# Editing a minibinder against a putative zinc ribbon protein

The target is a bacterial putative zinc ribbon domain-containing protein.

Target sequence: MEERKFCQCCGMPLDKPADAGTEANGSPSADYCRYCYQKGAFTAPDATMDDIIAFNLKFNAENGHPFGPQEEAEKMMRSWFPTLKRWQKA

Starting binder: SEEDELKERALRIQLRVMIMYYKENKESLSKEELEELKERILKLLEKVENPEDFVKEAEEAFA

This is the structural model for those sequences.
Amino acid sequence: MEERKFCQCCGMPLDKPADAGTEANGSPSADYCRYCYQKGAFTAPDATMDDIIAFNLKFNAENGHPFGPQEEAEKMMRSWFPTLKRWQKA
Amino acid sequence: SEEDELKERALRIQLRVMIMYYKENKESLSKEELEELKERILKLLEKVENPEDFVKEAEEAFA
């Protein structure tokens, strides 16, 4: 549990109780943030890892590339996001 | 505001991505690439609301 310091869907840090998503019974999720997981379900159940990456790349382009060039930002996400629980092959 | 929260979320996600990438790839990236990535991590730490949440991991990655 403590080793899951970030959302296993989008990578958002889970530093505060309010950052956690919720299980069906209302208890805090150990794995997912409130933006990705509510009441025991993913808020965007059909989203792919590519969709999450595209969202972050759009933000990068629109805000002056705070994460670096588009290709570098994508490369970093594609290296790490596959290690997240939601995107791992079963 | 909600827009500000979403911007903060994106910054914190990418800080995590960059720090992990640095840590996992420091043996394979060039010195120049590592210095550029470190500088970008440090710039993002200046922008997030609670940079102390990342300081320990960043220091471990840079060590």

All structures and binding effects here are model predictions, so experiments might show something different.

## Candidate 1

The starting binder is the first baseline. How does it respond to leucine in place of Val17 and methionine in place of Arg40?

Prediction: The candidate ranks far lower and is dropped. In the baseline, Val17 on helix 1 nestles among the target's Met76, Met77, Trp80 and Phe81, while Arg40 on helix 2 rests against target Phe67 and Gly68. The edited binder cannot be placed reliably, and this pairing does not isolate either edit.

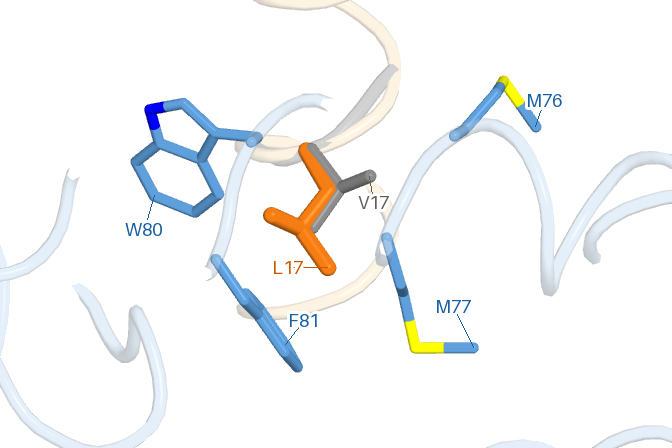
Leucine (orange) in place of Val17 (gray), overlaid on the baseline pose, with target Met76, Met77, Trp80 and Phe81 in blue. Dashes in these pictures mark polar contacts in a single prediction; some don't hold up in repeat predictions, and the text doesn't count them.

## Candidate 2

What does methionine in place of the binder's Arg40 do alone?

Prediction: It is predicted to diminish binding sharply, so Arg40 stays. No dependable bound arrangement emerges. Methionine is long and flexible but lacks arginine's charged tip, which may matter beside the target's loop at Phe67 and Gly68.

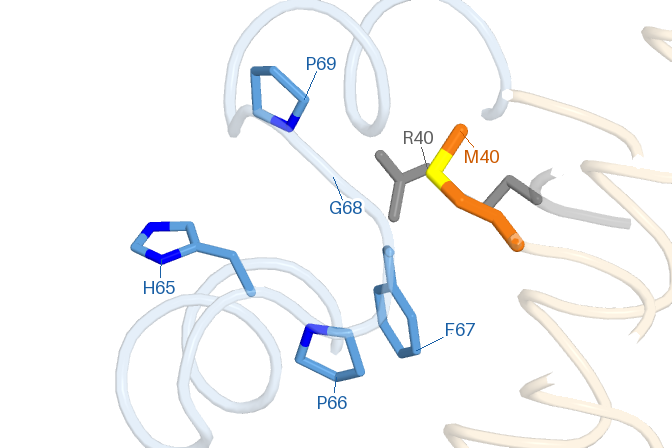
Methionine in place of Arg40, beside target residues His65 to Pro69.

## Candidate 3

How does valine in place of Phe54, on binder helix 3, fare?

Prediction: The ranking is essentially unchanged, and the baseline stands. Phenylalanine leans on the target's Pro13, whereas the shorter valine makes no lasting contact, suggesting that this interaction contributes little.

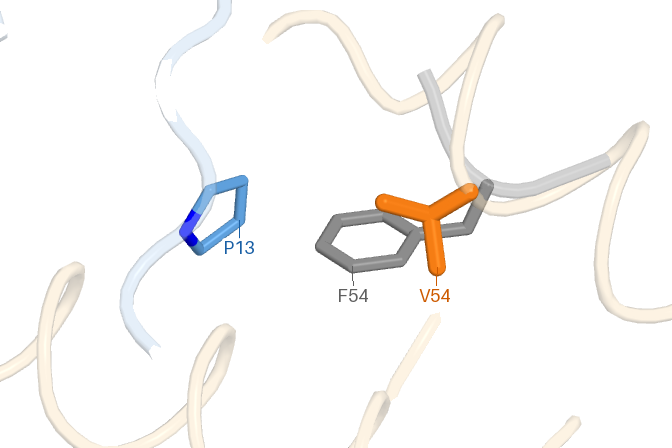
Valine in place of Phe54, with target Pro13.

## Candidate 4

What follows from methionine in place of Leu44 on binder helix 2?

Prediction: The predicted effect is neutral, and Leu44 is retained. Leucine touches the target's Pro66 and Phe67, while methionine reaches only Pro66. Either hydrophobic side chain seems adequate against this loop.

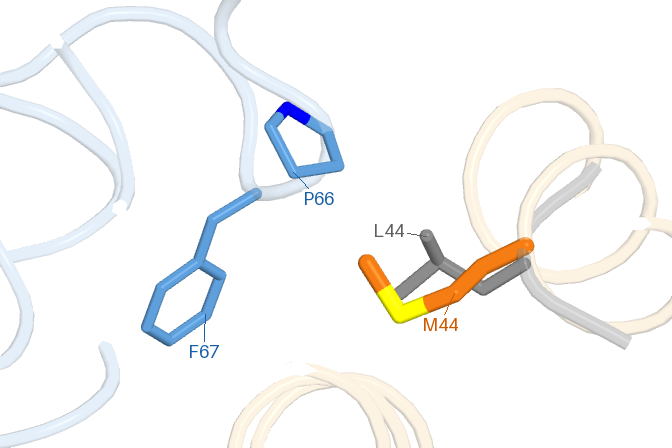
Methionine in place of Leu44, near target Pro66 and Phe67.

## Candidate 5

Where does isoleucine in place of Asn25, late in binder helix 1, rank?

Prediction: It ranks far below the baseline and is discarded. Asn25 only grazes the target's Ser79, yet with isoleucine the model finds no convincing complex. So slight a contact does not explain the result.

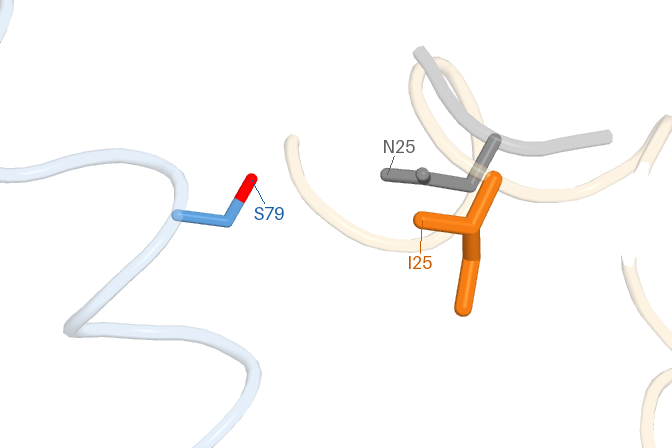
Isoleucine in place of Asn25, with target Ser79.

## Candidate 6

What if binder helix 1 carries leucine in place of Arg9 and arginine in place of Ala10?

Prediction: The predicted effect is strongly negative, and neither edit is kept. Arg9 lies along the target's Met12 and Tyr35, and Ala10 meets its Phe59. With the edits, the binder's placement becomes uncertain. Arginine may be too bulky at position 10, but losing Arg9 could also be responsible.

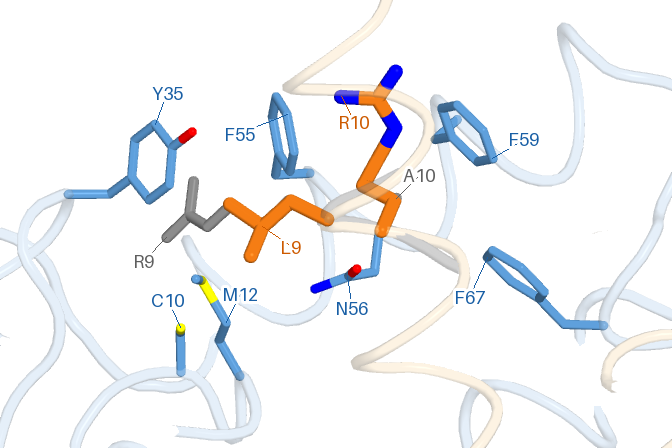
Leucine in place of Arg9 and arginine in place of Ala10, overlaid on the baseline pose near target Met12, Tyr35 and Phe59.

## Candidate 7

How does the binder fare with glutamine in place of Arg9 and phenylalanine in place of Ile13?

Prediction: It ranks much lower, leaving the baseline as it is. Ile13, midway along helix 1, fits against the target's Cys10, Met12 and Phe81, sharing Met12 with binder Arg9. The candidate has no trustworthy bound structure. An aromatic ring might crowd this hydrophobic patch, though the two edits cannot be separated.

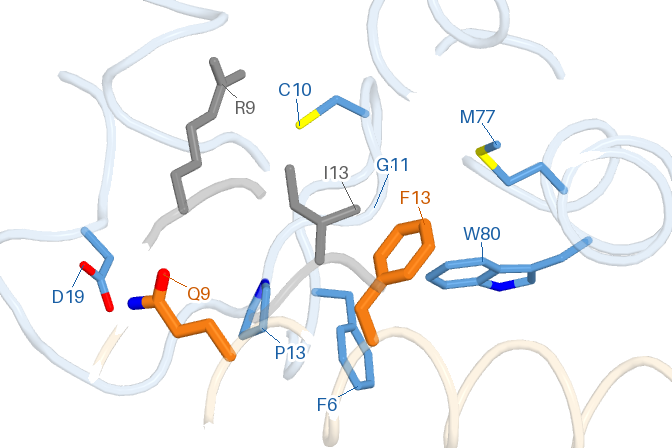
Phenylalanine in place of Ile13 and glutamine in place of Arg9, with target residues including Cys10, Pro13 and Trp80.

## Candidate 8

What comes of valine in place of Ala10 and leucine in place of Met18, both on binder helix 1?

Prediction: The pair is predicted to diminish binding greatly and is set aside. Ala10 faces the target's Phe59, and Met18 spans its Phe67 and Met76. The new contacts cannot be assigned with confidence. Both replacements are branched, and either might fit poorly despite being hydrophobic.

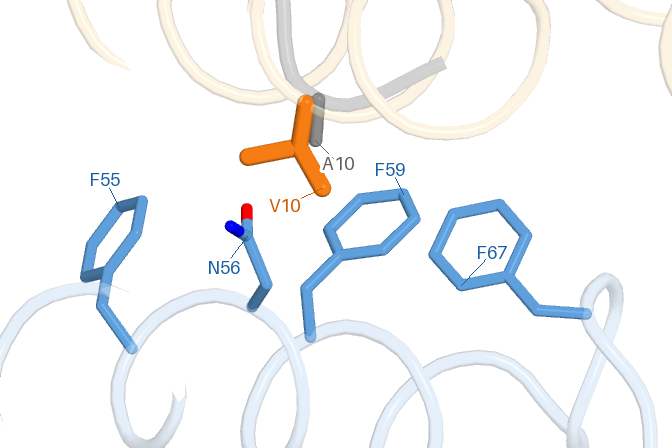
Valine in place of Ala10, with target Phe55, Asn56, Phe59 and Phe67.

## Candidate 9

What is the effect of glutamine in place of Met20 on binder helix 1?

Prediction: This edit is predicted to boost binding and enters the baseline. Both side chains lie against the target's Trp80, so the contacts alone do not explain the gain. Glutamine's polar amide may be better suited to any water around that ring.

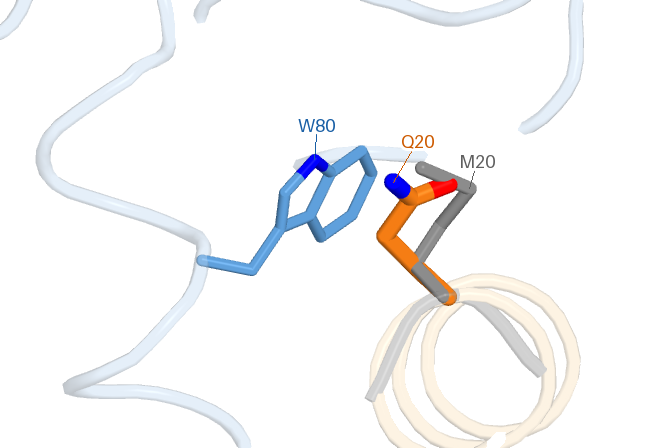
Glutamine in place of Met20, beside target Trp80.

## Candidate 10

How does the binder respond to serine in place of Ala10 and lysine in place of Glu57?

Prediction: It ranks about level with the baseline, and neither edit is adopted. Serine preserves alanine's contact with target Phe59, consistent with a small residue fitting there. On helix 3, Glu57 brushes the target's Lys5, while the new lysine brushes its Glu3 and Arg4. Binder Gln14 also gains packing against target Asn56.

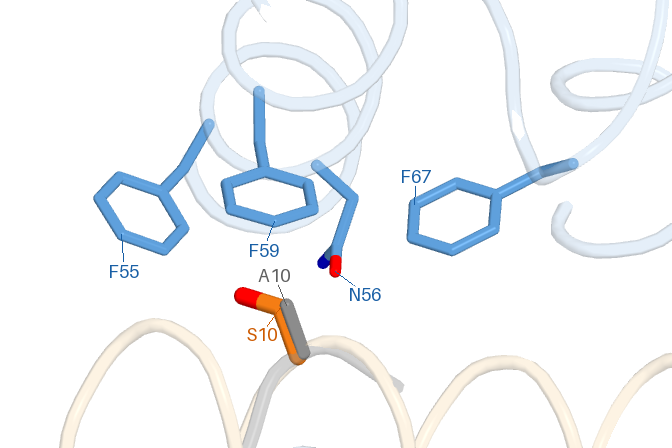
Serine in place of Ala10, with target Phe55, Asn56, Phe59 and Phe67.

## Candidate 11

What happens with tyrosine in place of the binder's Arg40?

Prediction: The predicted effect is large and negative, so arginine remains. The baseline's fit against target Phe67 and Gly68 gives way to an uncertain placement. An aromatic ring apparently cannot stand in for the flexible, charged side chain.

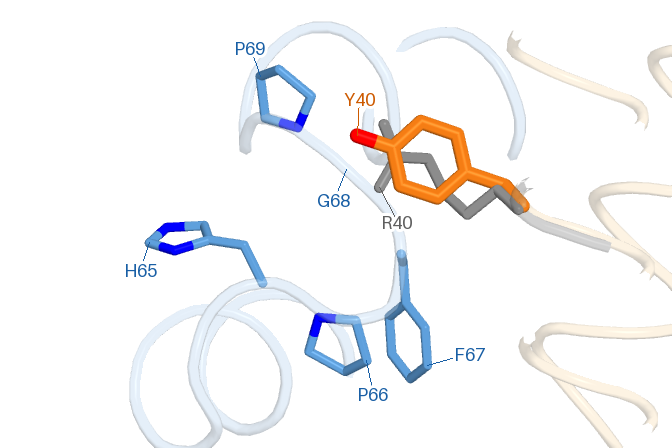
Tyrosine in place of Arg40, overlaid on the baseline pose beside target His65 to Pro69.

## Candidate 12

Where does leucine in place of Tyr21, on binder helix 1, rank?

Prediction: It ranks far lower and is not kept. Tyrosine covers the target's Met76 and Ser79, while the leucine candidate fails to dock convincingly. A broad ring with a polar tip may suit this partly hydrophobic, partly polar surface.

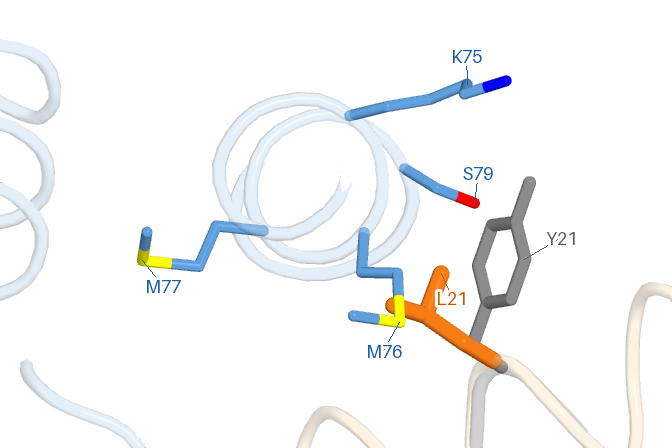
Leucine in place of Tyr21, overlaid on the baseline pose with target Lys75, Met76, Met77 and Ser79.

## Candidate 13

What does tryptophan in place of Gln14 do on binder helix 1?

Prediction: It is predicted to diminish binding, and Gln14 stays. Like glutamine, tryptophan hydrogen-bonds to the target's Asn56 and touches its Phe67 and Met77, and it adds packing against target Asn56 and Ala73. However, binder Leu11 loses target Phe67, and binder Val17 loses target Met77 and Phe81. The large ring may shift the helix, at a cost that new contacts between helix 3 and target Arg4 do not repay.

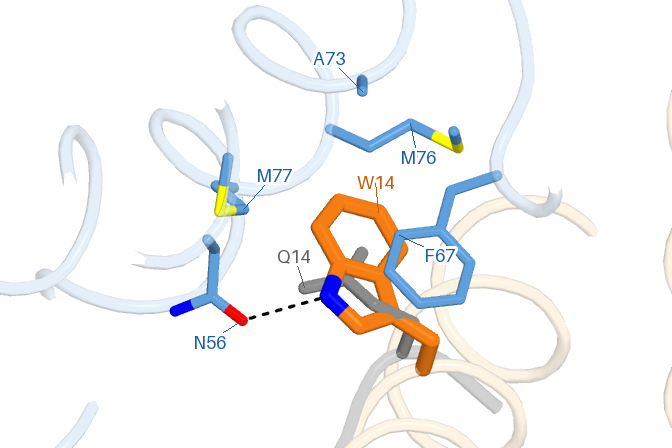
Tryptophan in place of Gln14, among target Asn56, Phe67, Ala73, Met76 and Met77.

## Candidate 14

How does threonine in place of the binder's Val17 compare?

Prediction: The candidate ranks far lower, so valine is retained. Threonine still meets the target's Met76, Met77 and Trp80 but loses its Phe81. The two side chains are similar in shape, so the likely cost is burying a hydroxyl in a hydrophobic pocket.

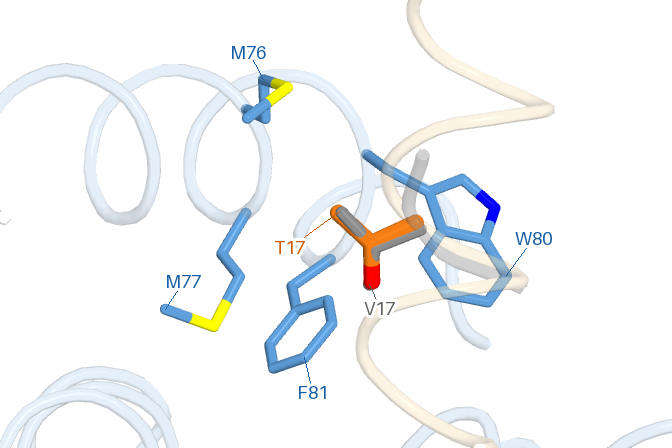
Threonine in place of Val17, among target Met76, Met77, Trp80 and Phe81.

## Candidate 15

What results from valine in place of Glu5, early in binder helix 1?

Prediction: The predicted effect is negative, and the baseline holds. Valine trades a salt bridge with the target's Arg34 for packing against its Tyr35. The hydrogen bond from binder Gln14 to target Asn56 also disappears. The new nonpolar contact seems insufficient compensation.

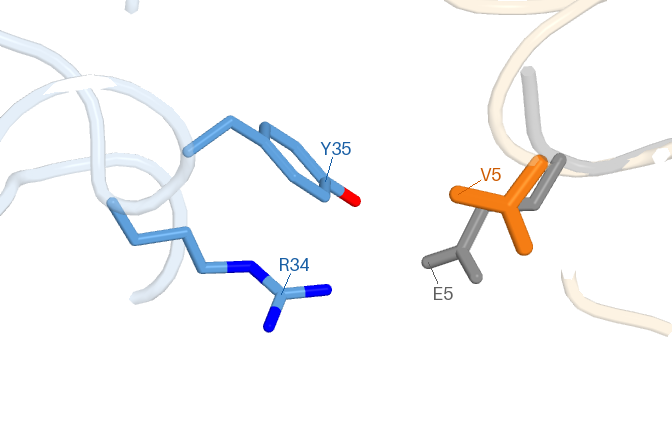
Valine in place of Glu5, near target Arg34 and Tyr35.

## Candidate 16

What if the binder has alanine in place of Glu5 and threonine in place of Arg40?

Prediction: It ranks lower, and both edits are dropped. Alanine gives up the salt bridge to target Arg34 without finding another steady partner. Threonine keeps contact with target Phe67 but not Gly68. Either loss could contribute.

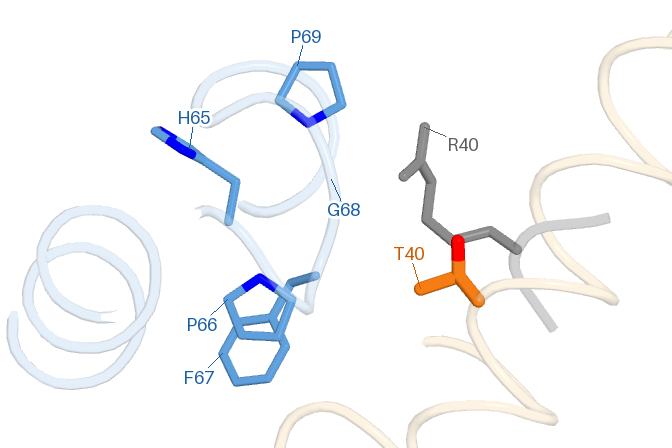
Threonine in place of Arg40, beside target His65 to Pro69.

## Candidate 17

What is the effect of alanine in place of both Arg16 and Met18 on binder helix 1?

Prediction: The predicted effect is positive, and this candidate becomes the baseline. Ala16 keeps arginine's contacts with the target's Phe6 and Trp80 and adds its Pro13. Ala18 leaves target Phe67 and only skims Met76. Elsewhere, binder Lys47 reaches target Pro66 and binder Asp53 gains a backbone hydrogen bond to target Arg4, while binder Leu11 and Arg12 lose some packing. Smaller side chains may let the binder settle differently, but neither edit can be credited alone.

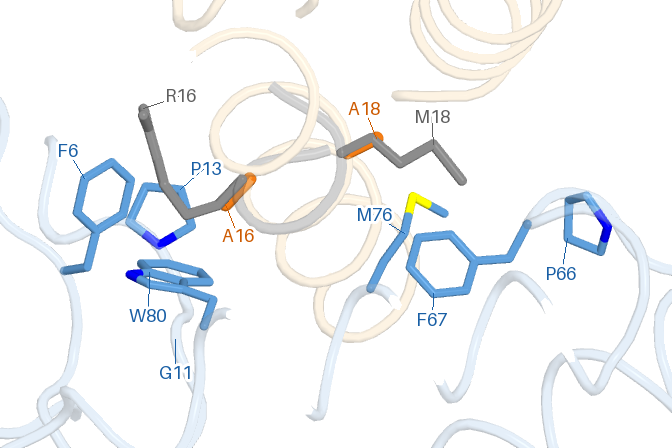
Alanine in place of Arg16 and Met18, with target residues including Phe6, Pro13, Phe67, Met76 and Trp80.

## Candidate 18

How does tyrosine in place of Asp53, on binder helix 3, fare?

Prediction: It is predicted to diminish binding and is not adopted. Although close to the target's like-charged Asp15, Asp53 forms a salt bridge with target Lys16 and a backbone hydrogen bond with target Arg4. Tyrosine instead rests on the target's Pro13 and Asp15. The lost polar links appear to outweigh this packing and a new salt bridge from binder Glu57 to target Lys5.

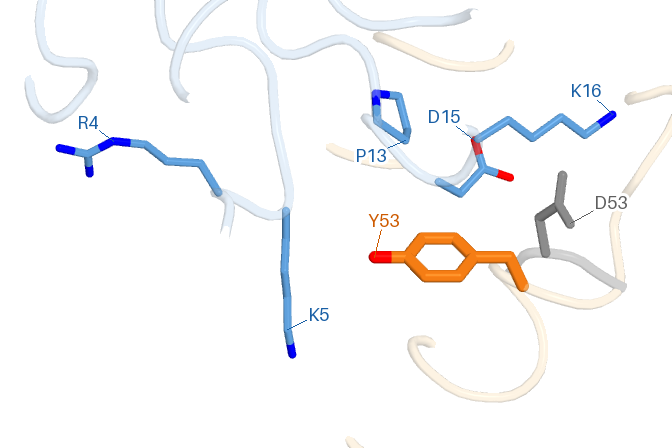
Tyrosine in place of Asp53, with target Arg4, Lys5, Pro13, Asp15 and Lys16.

## What this target wants from a binder

The best design ranks far higher than the start, carrying glutamine in place of Met20 and alanine in place of both Arg16 and Met18.

Final sequence: SEEDELKERALRIQLAVAIQYYKENKESLSKEELEELKERILKLLEKVENPEDFVKEAEEAFA

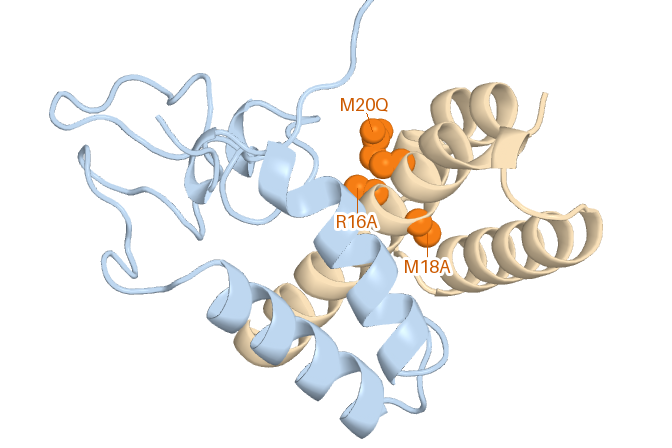
The final complex, with the target pale blue, the binder pale orange and side chains that differ from the start as orange spheres.

Binder helix 1 carries most of the modelled interface. The predictions favor compact, nonpolar Val17 in the pocket formed by the target's Met76, Met77, Trp80 and Phe81, flanked by the binder's aromatic Tyr21 and slender Gln14. They also favor glutamine at binder position 20 and alanines at 16 and 18 together. Keeping Arg9, Ile13 and a small residue at 10 looks prudent, though that evidence comes only from paired edits.

Around this core, the predictions favor charged binder residues: Glu5 opposite target Arg34, Arg40 against target Phe67 and Gly68, and Asp53 near target Arg4 and Lys16. Binder positions 44 and 54 each tolerate another hydrophobic residue. The predictions disfavor a hydroxyl at 17, tryptophan at 14, leucine at 21, isoleucine at 25, and hydrophobic or aromatic replacements for the charges at 5, 40 and 53.